A binder at this site had to cover a mixed surface: a helical face where leucine, methionine and phenylalanine lay among lysines and threonines, bordered by loops with polar backbone groups. The problem was to bury the greasy parts without stranding the polar ones. The target was a four helix bundle protein from the Microgenomates group, possibly one domain of it.

Target sequence: MVKDFTDLLVWQKAHSMVVMIYQLVSNFPKFEQYGLSDQMRRSAVSVTSNIAEGFGRQTAKEKGQYYYLAKGSLTELRNQLYVARDVGYVTLTEVNKILIIMEEVYKMLFGLIKTTKLSIPTS

The starting minibinder, of 68 residues: MTKDEVVQAIADAIINKHAAKMSEDQINEFMDGVEAVANRLRNGEITLDEFKRIIAQKEKELYELLNQ

Modelled complex:
């Protein structure tokens, strides 16, 4: 029974991704503390923040807007993860583990955005 | 809840449950099917109870496909 955003599977998956990102960036070089590390933490939290906000909105239009913002933040985080991989901060195993979860969250958001369009007359 | 709100809530639940195992093409195809049935509900061709039964059958078939 879904009574709070914490009951949503999409939020739970995204939240575990956020925790993994925090653990991942803690091992980055110290000079990244206010650079890539900070950017990745902000992007990751923005994903779950926008999911929670969308859950709380009453209209399909507003829900769709927040879920779309969450998808955008997820894309931003994926780009940053590739940067971290290619500059050598993280192992391929760490990257692939997170990418699997990111893909699951992406699919859930993609589907949820489409459900918001069911309430909009097509003509 | 309005009919449209019920339709969206049912679709949200199914998507939240299954979408992680689906491709984008499978999500699009499933959602196109849901929209077609929702249009039948809006046009008065079926009742809300009939909508729920049809979508439940579609979810059952989806579940079987994804776990085969």

Nothing was tested at the bench, and every structure and change in binding described here was computed.

In the starting complex, binder helix 1 ran across target M108, G111, L112 and T115 and reached the backbone of target L9 and V10. Helix 2 covered target Y106, K107, F110, K114 and L118. Each mutant was made from the best design so far, called the baseline, and compared with it. All mutations were in the binder.

Q8F replaced a helix 1 glutamine that lay against target A60 and T115 and hydrogen-bonded to S119. The mutant was a poorer predicted binder. The ring met target A60, K63, T115 and T116, but the bond to S119 disappeared, as did those from binder D12 to target T115 and from binder N16 to target L9. The added surface apparently did not repay the lost polar contacts.

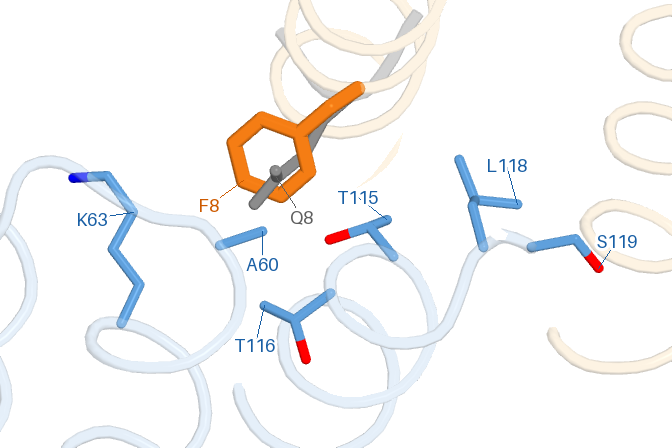
Q8F, with the old side chain in gray, the new one in orange, and target A60, K63, T115, T116 and S119 in blue. Dashes in these pictures mark polar contacts in a single prediction; the description keeps to bonds found in a majority of the models.

One turn along, D12M changed an aspartate that touched target L112 and hydrogen-bonded to T115. Predicted binding was stronger, and this mutant became the baseline. Methionine kept target L112 and extended to V2 and L8. That nonpolar cluster probably suited a flexible, greasy chain better than a carboxylate, enough to offset lost contacts with target T115, L118 and S119.

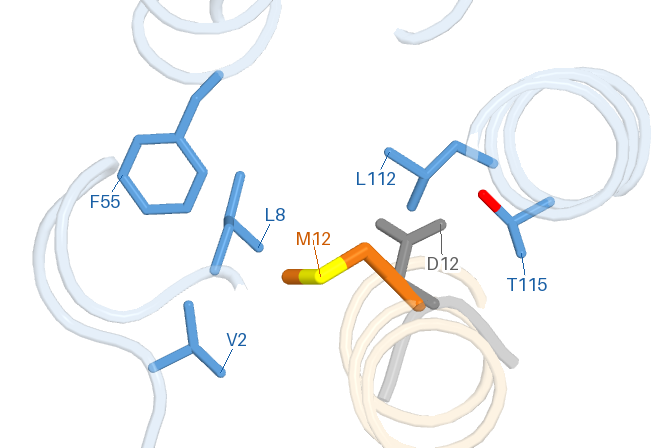
D12M among target V2, L8, F55, L112 and T115.

E35K reversed the charge of a helix 2 residue resting on target L118. By the model, the mutant was more likely to bind, so the baseline became D12M/E35K. Lysine rested on the same leucine, and binder V7 regained its contact there. No salt bridge appeared; reducing the binder's net negative charge may have helped, but the contacts offered little explanation.

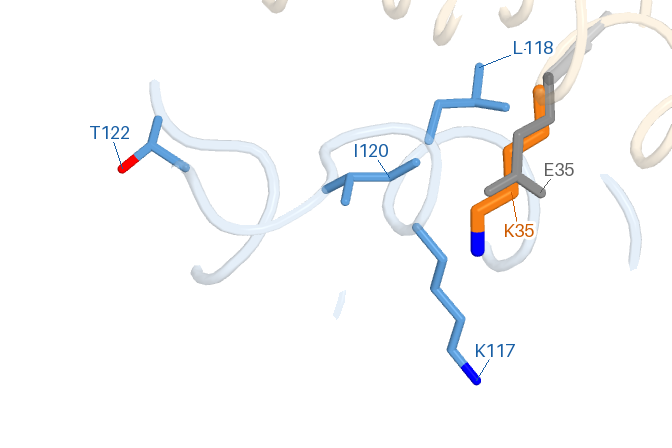
E35K beside target K117, L118, I120 and T122.

A13D put an acid at a helix 1 position that had no consistent contact with the target. Predicted binding was about the same, and the mutation was not kept. The aspartate hydrogen-bonded to the backbone of target V2 and other contacts formed, while binder A20 lost its backbone bond to target K107. New contacts alone were no guarantee of improvement.

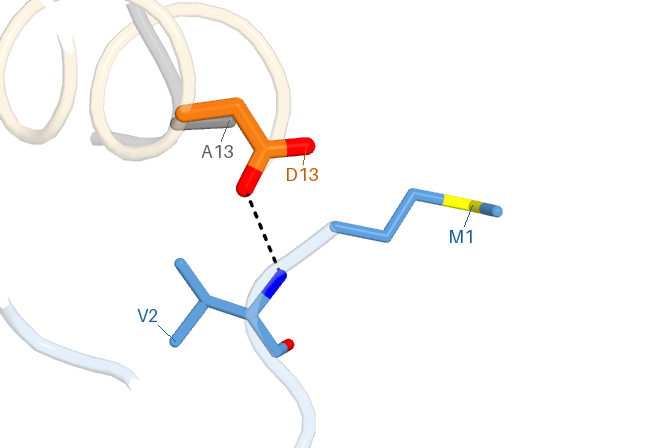
A13D near target M1 and V2.

E5Q removed the charge from another helix 1 residue without a regular target partner. The mutant was about as likely to bind, by the model, and E5 stayed. Glutamine only grazed target Q58, presumably too lightly to matter.

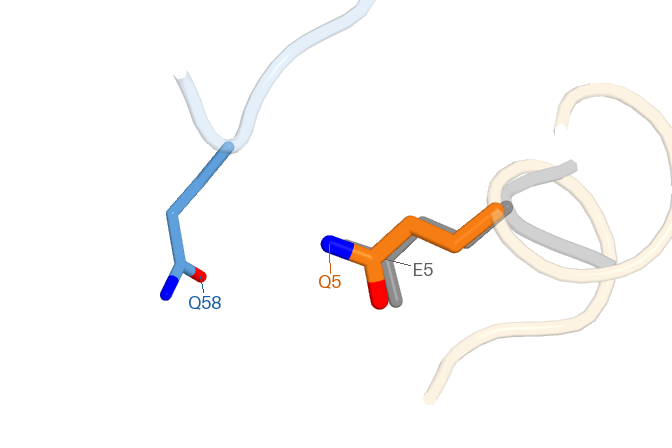
E5Q with target Q58.

A11Y enlarged a helix 1 alanine that sat against target T115. This was a far poorer predicted binder. Tyrosine reached both T115 and L118 of the target, but binder V7 and V34 came away from L118, and binder A20 lost its bond to target K107. The ring probably wedged apart surfaces that alanine had allowed to meet.

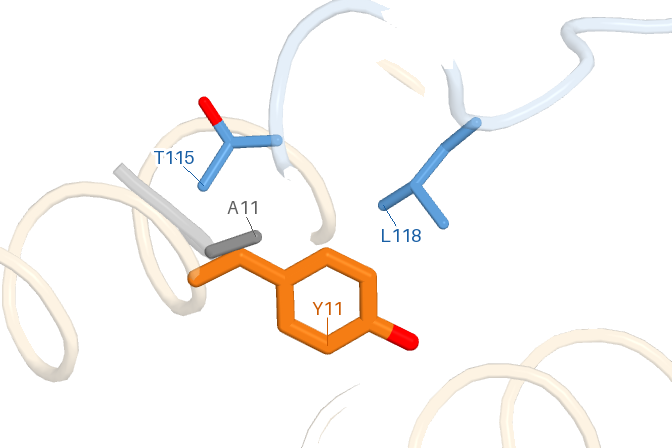
A11Y next to target T115 and L118.

M22Q altered the loop between binder helices 1 and 2, where methionine made only marginal contact with target K107. Predicted binding was much weaker. Glutamine was just as marginal, and binder A20 lost its backbone bond to that lysine. So small an interface change hardly explained the drop; methionine may instead have supported the binder's own fold.

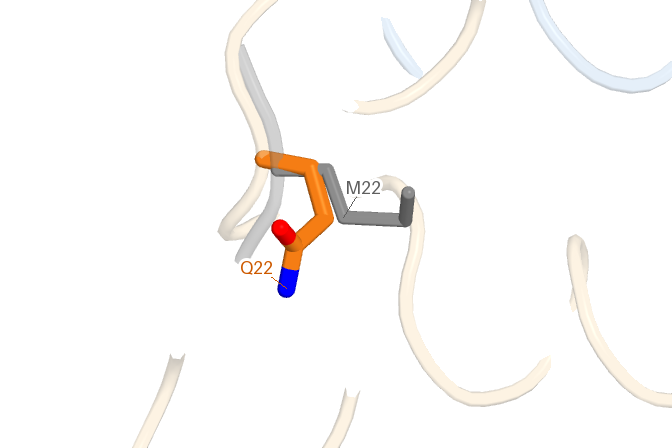
M22Q, with no target residue close enough to be drawn.

A20S added a hydroxyl at the end of helix 1, where alanine touched target M108 and bonded through its backbone to target K107. Predicted binding hardly moved, and alanine was retained. Serine stayed against M108 without the hydrogen bond, which suggested that this bond alone was not decisive.

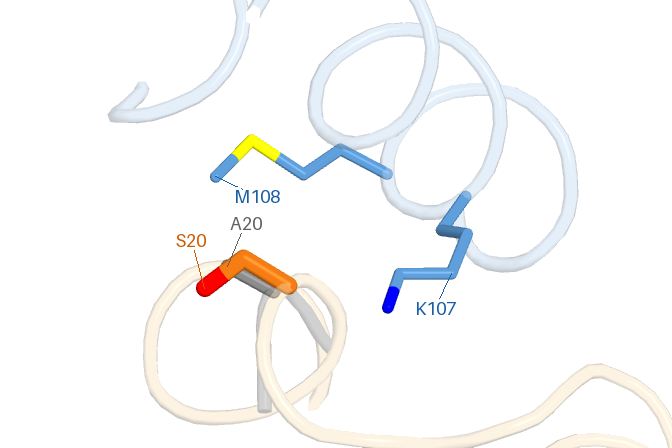
A20S alongside target K107 and M108.

In helix 3, D49S replaced an aspartate that made no lasting contact with the target. The mutant was neither a better nor a poorer predicted binder and was set aside. Serine also stayed out of the interface, the likely reason for the indifference.

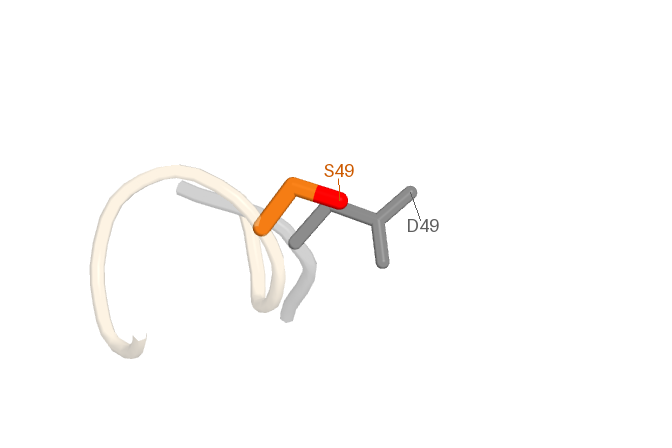
D49S, with no target residue within drawing distance.

M22W exchanged the loop methionine, still only brushing target K107, for a large aromatic residue. The model made this mutant less likely to bind. Tryptophan formed a backbone hydrogen bond to that lysine, but its ring found no target partner. Since both a polar and a bulky hydrophobic replacement had fared worse, the loop plausibly needed methionine's shape as well as its nonpolar character.

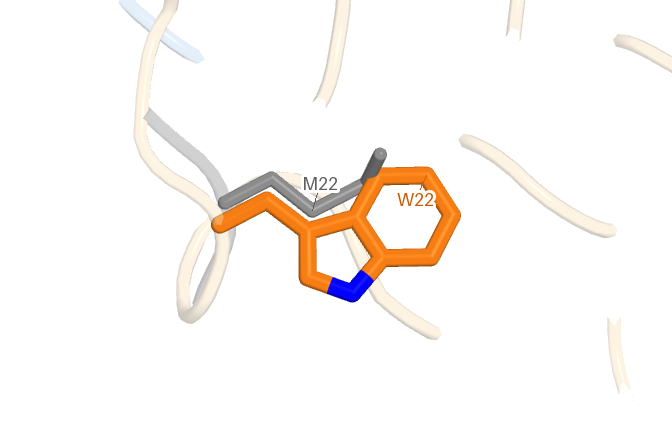
M22W, shown without target residues because none lay close enough.

Q8F was tried again, now on D12M/E35K, where the glutamine hydrogen-bonded to target T115. Once more predicted binding was weaker. Phenylalanine lay on target K63, T115 and T116 but could not supply that bond, and binder A20 lost its own to target K107. A wholly nonpolar ring seemed a poor match for these polar neighbours in either background.

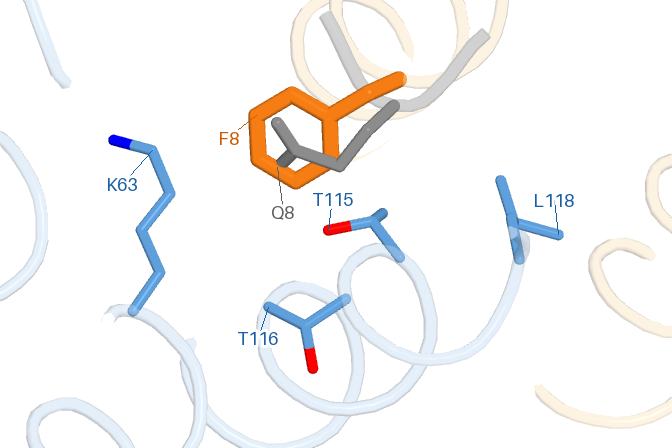
Q8F with target K63, T115, T116 and L118.

Q8Y replaced the same glutamine, bonded to target T115, with a ring bearing a hydroxyl. It was a comparable predicted binder, so Q8 remained. Tyrosine touched the same target residues as phenylalanine had, while binder A11 slipped off target T115. The hydroxyl may have made a ring more acceptable in this polar setting, although it formed no evident hydrogen bond to the target.

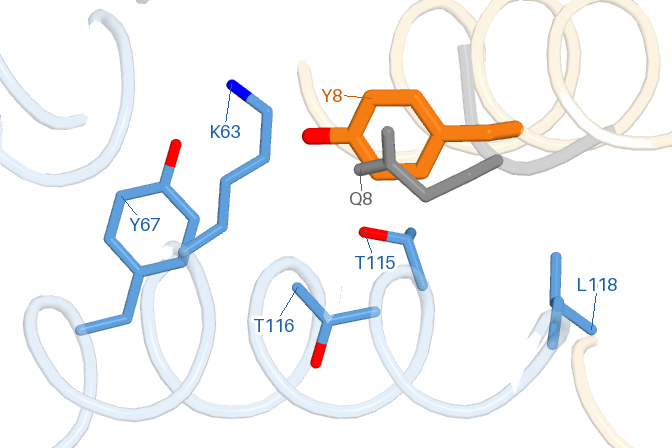
Q8Y amid target K63, Y67, T115, T116 and L118.

N16D gave a charge to a helix 1 residue that lay against target L8 and L9 and hydrogen-bonded to the L9 backbone. The mutant was a better predicted binder, making D12M/N16D/E35K the baseline. Aspartate held those contacts and added a bond to the backbone of target V10, while binder A20 regained target E104. Backbone NH groups at the start of a helix often lack partners, and a carboxylate, with both oxygens able to accept, probably capped them better than the amide had.

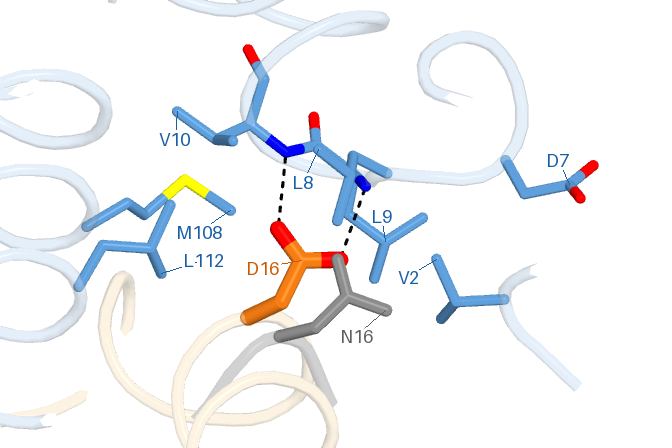
N16D facing target D7, L8, L9 and V10.

M31D placed an acid in the middle of helix 2, where methionine spanned target K114, T115 and L118. By the model, this mutant was far less likely to bind. Aspartate kept K114 and T115, even hydrogen-bonding to the threonine, but it lost L118, as did binder V7. Binder A11 also parted from target T115. Uncovering the leucine and partly burying a charge likely cost much more than the new bond returned.

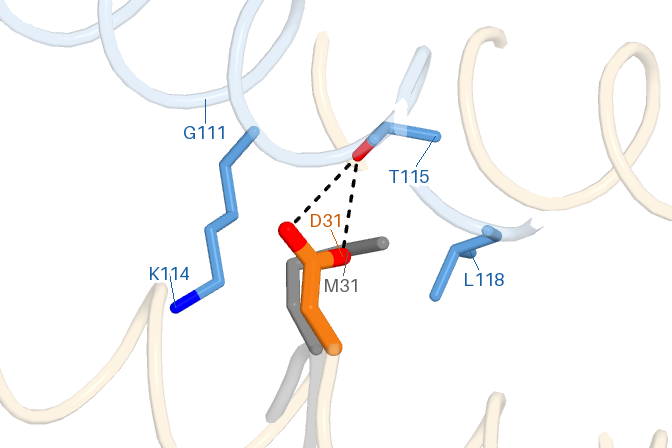
M31D opposite target G111, K114, T115 and L118.

R42K swapped one base for another in helix 2, where arginine bonded to the backbone of target L118 and touched S119. Predicted binding was essentially unchanged, and arginine stayed. Lysine gave up both contacts and merely skimmed target I120, so these peripheral interactions seemed to contribute little.

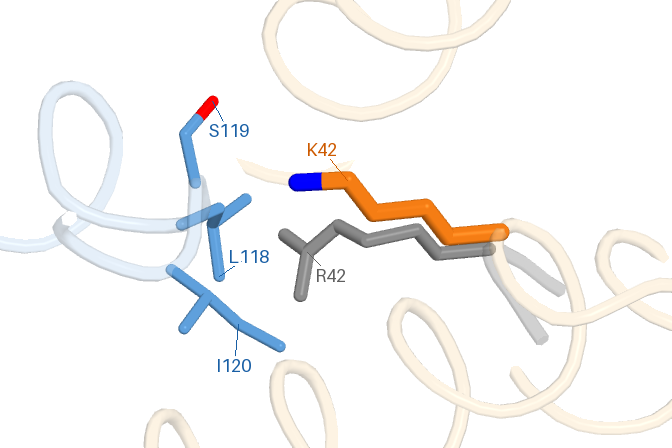
R42K by target L118, S119 and I120.

D16Y replaced the aspartate that touched target L8 and L9 and bonded to the backbone of L9 and V10. Predicted binding became far weaker. Tyrosine lay across those residues with neither hydrogen bond, and helix 1 loosened elsewhere: Q8 and A11 lost contacts with target T115, and I15 with target L112. This fitted a need for a short acceptor, with aspartate ahead of asparagine and a bulky ring well behind.

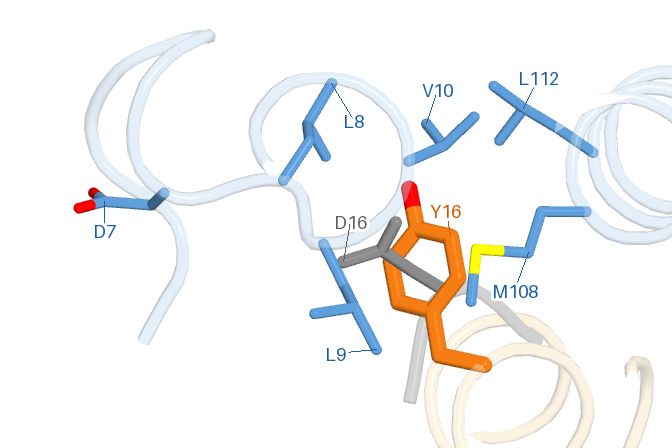
D16Y with target D7, L8, L9, V10, M108 and L112.

I15V trimmed a carbon from the helix 1 isoleucine covering target G111, L112 and T115. The model found the mutant about equally likely to bind, and the baseline stood. Valine reached the same residues, so the smaller branched chain was apparently sufficient.

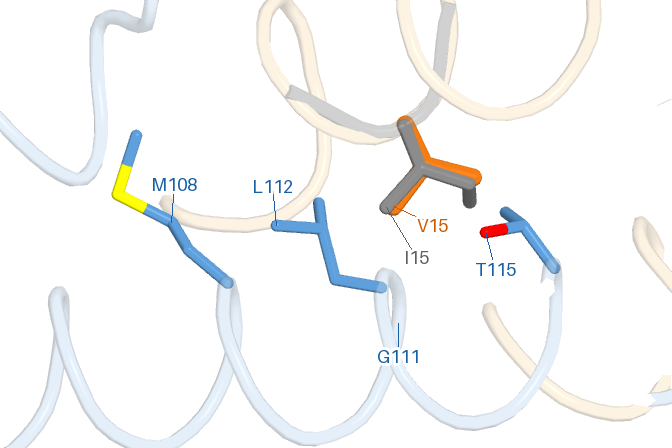
I15V over target M108, G111, L112 and T115.

K17T shortened and neutralized a helix 1 lysine in glancing contact with target L9. There was no clear change in predicted binding, and the mutation was dropped. Threonine made similarly faint contact, as might be expected at the rim of the interface.

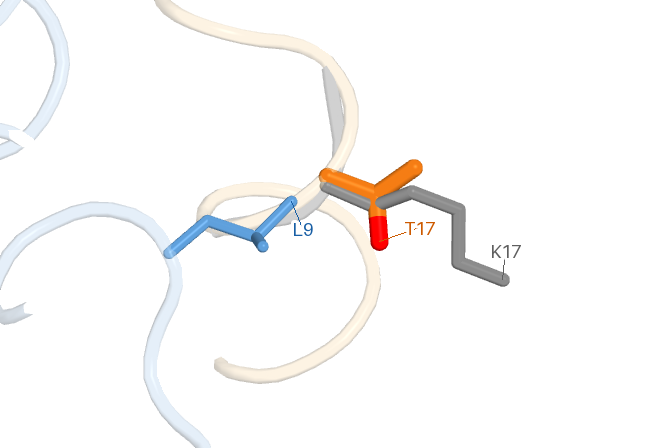
K17T near target L9.

The best design overall was D12M/N16D/E35K, a far better predicted binder than the start, with a confidently modelled interface. In that complex, binder K35 also touched target T122 and hydrogen-bonded to the backbone of target I120.

Its sequence: MTKDEVVQAIAMAIIDKHAAKMSEDQINEFMDGVKAVANRLRNGEITLDEFKRIIAQKEKELYELLNQ

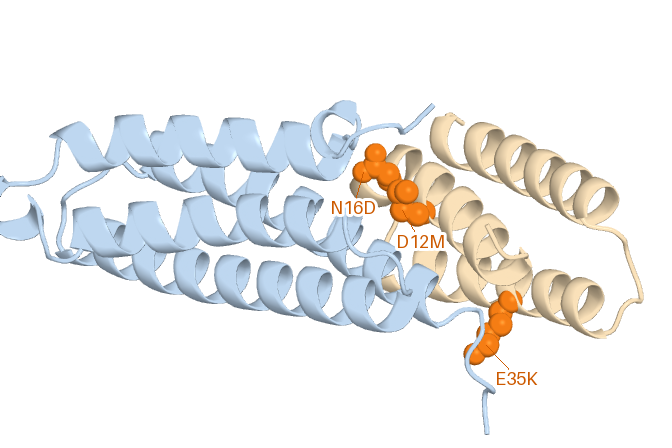
The whole final complex, with the target pale blue, the binder pale orange and the side chains that differ from the start as orange spheres.

The predictions favored a closely fitted nonpolar centre with a polar anchor beside it. On binder helix 1, that meant methionine at 12 for target V2, L8 and L112, and aspartate at 16 for the backbone of target L9 and V10. A small residue suited position 11, either isoleucine or valine served at 15, and position 8 did best with a polar group, as in glutamine or tyrosine. On helix 2, the model favored methionine at 31 against target L118, which binder V7 and V34 also covered, and lysine over glutamate at 35. Methionine was also preferred at loop position 22, despite its scant contact with the target.

Binder positions 5, 13, 17, 20, 42 and 49 each tolerated the one substitution tried, without predicted gain. The changes to avoid, by the model, were a bulky ring at 11 or 16, an acid at 31, phenylalanine at 8, and glutamine or tryptophan at 22.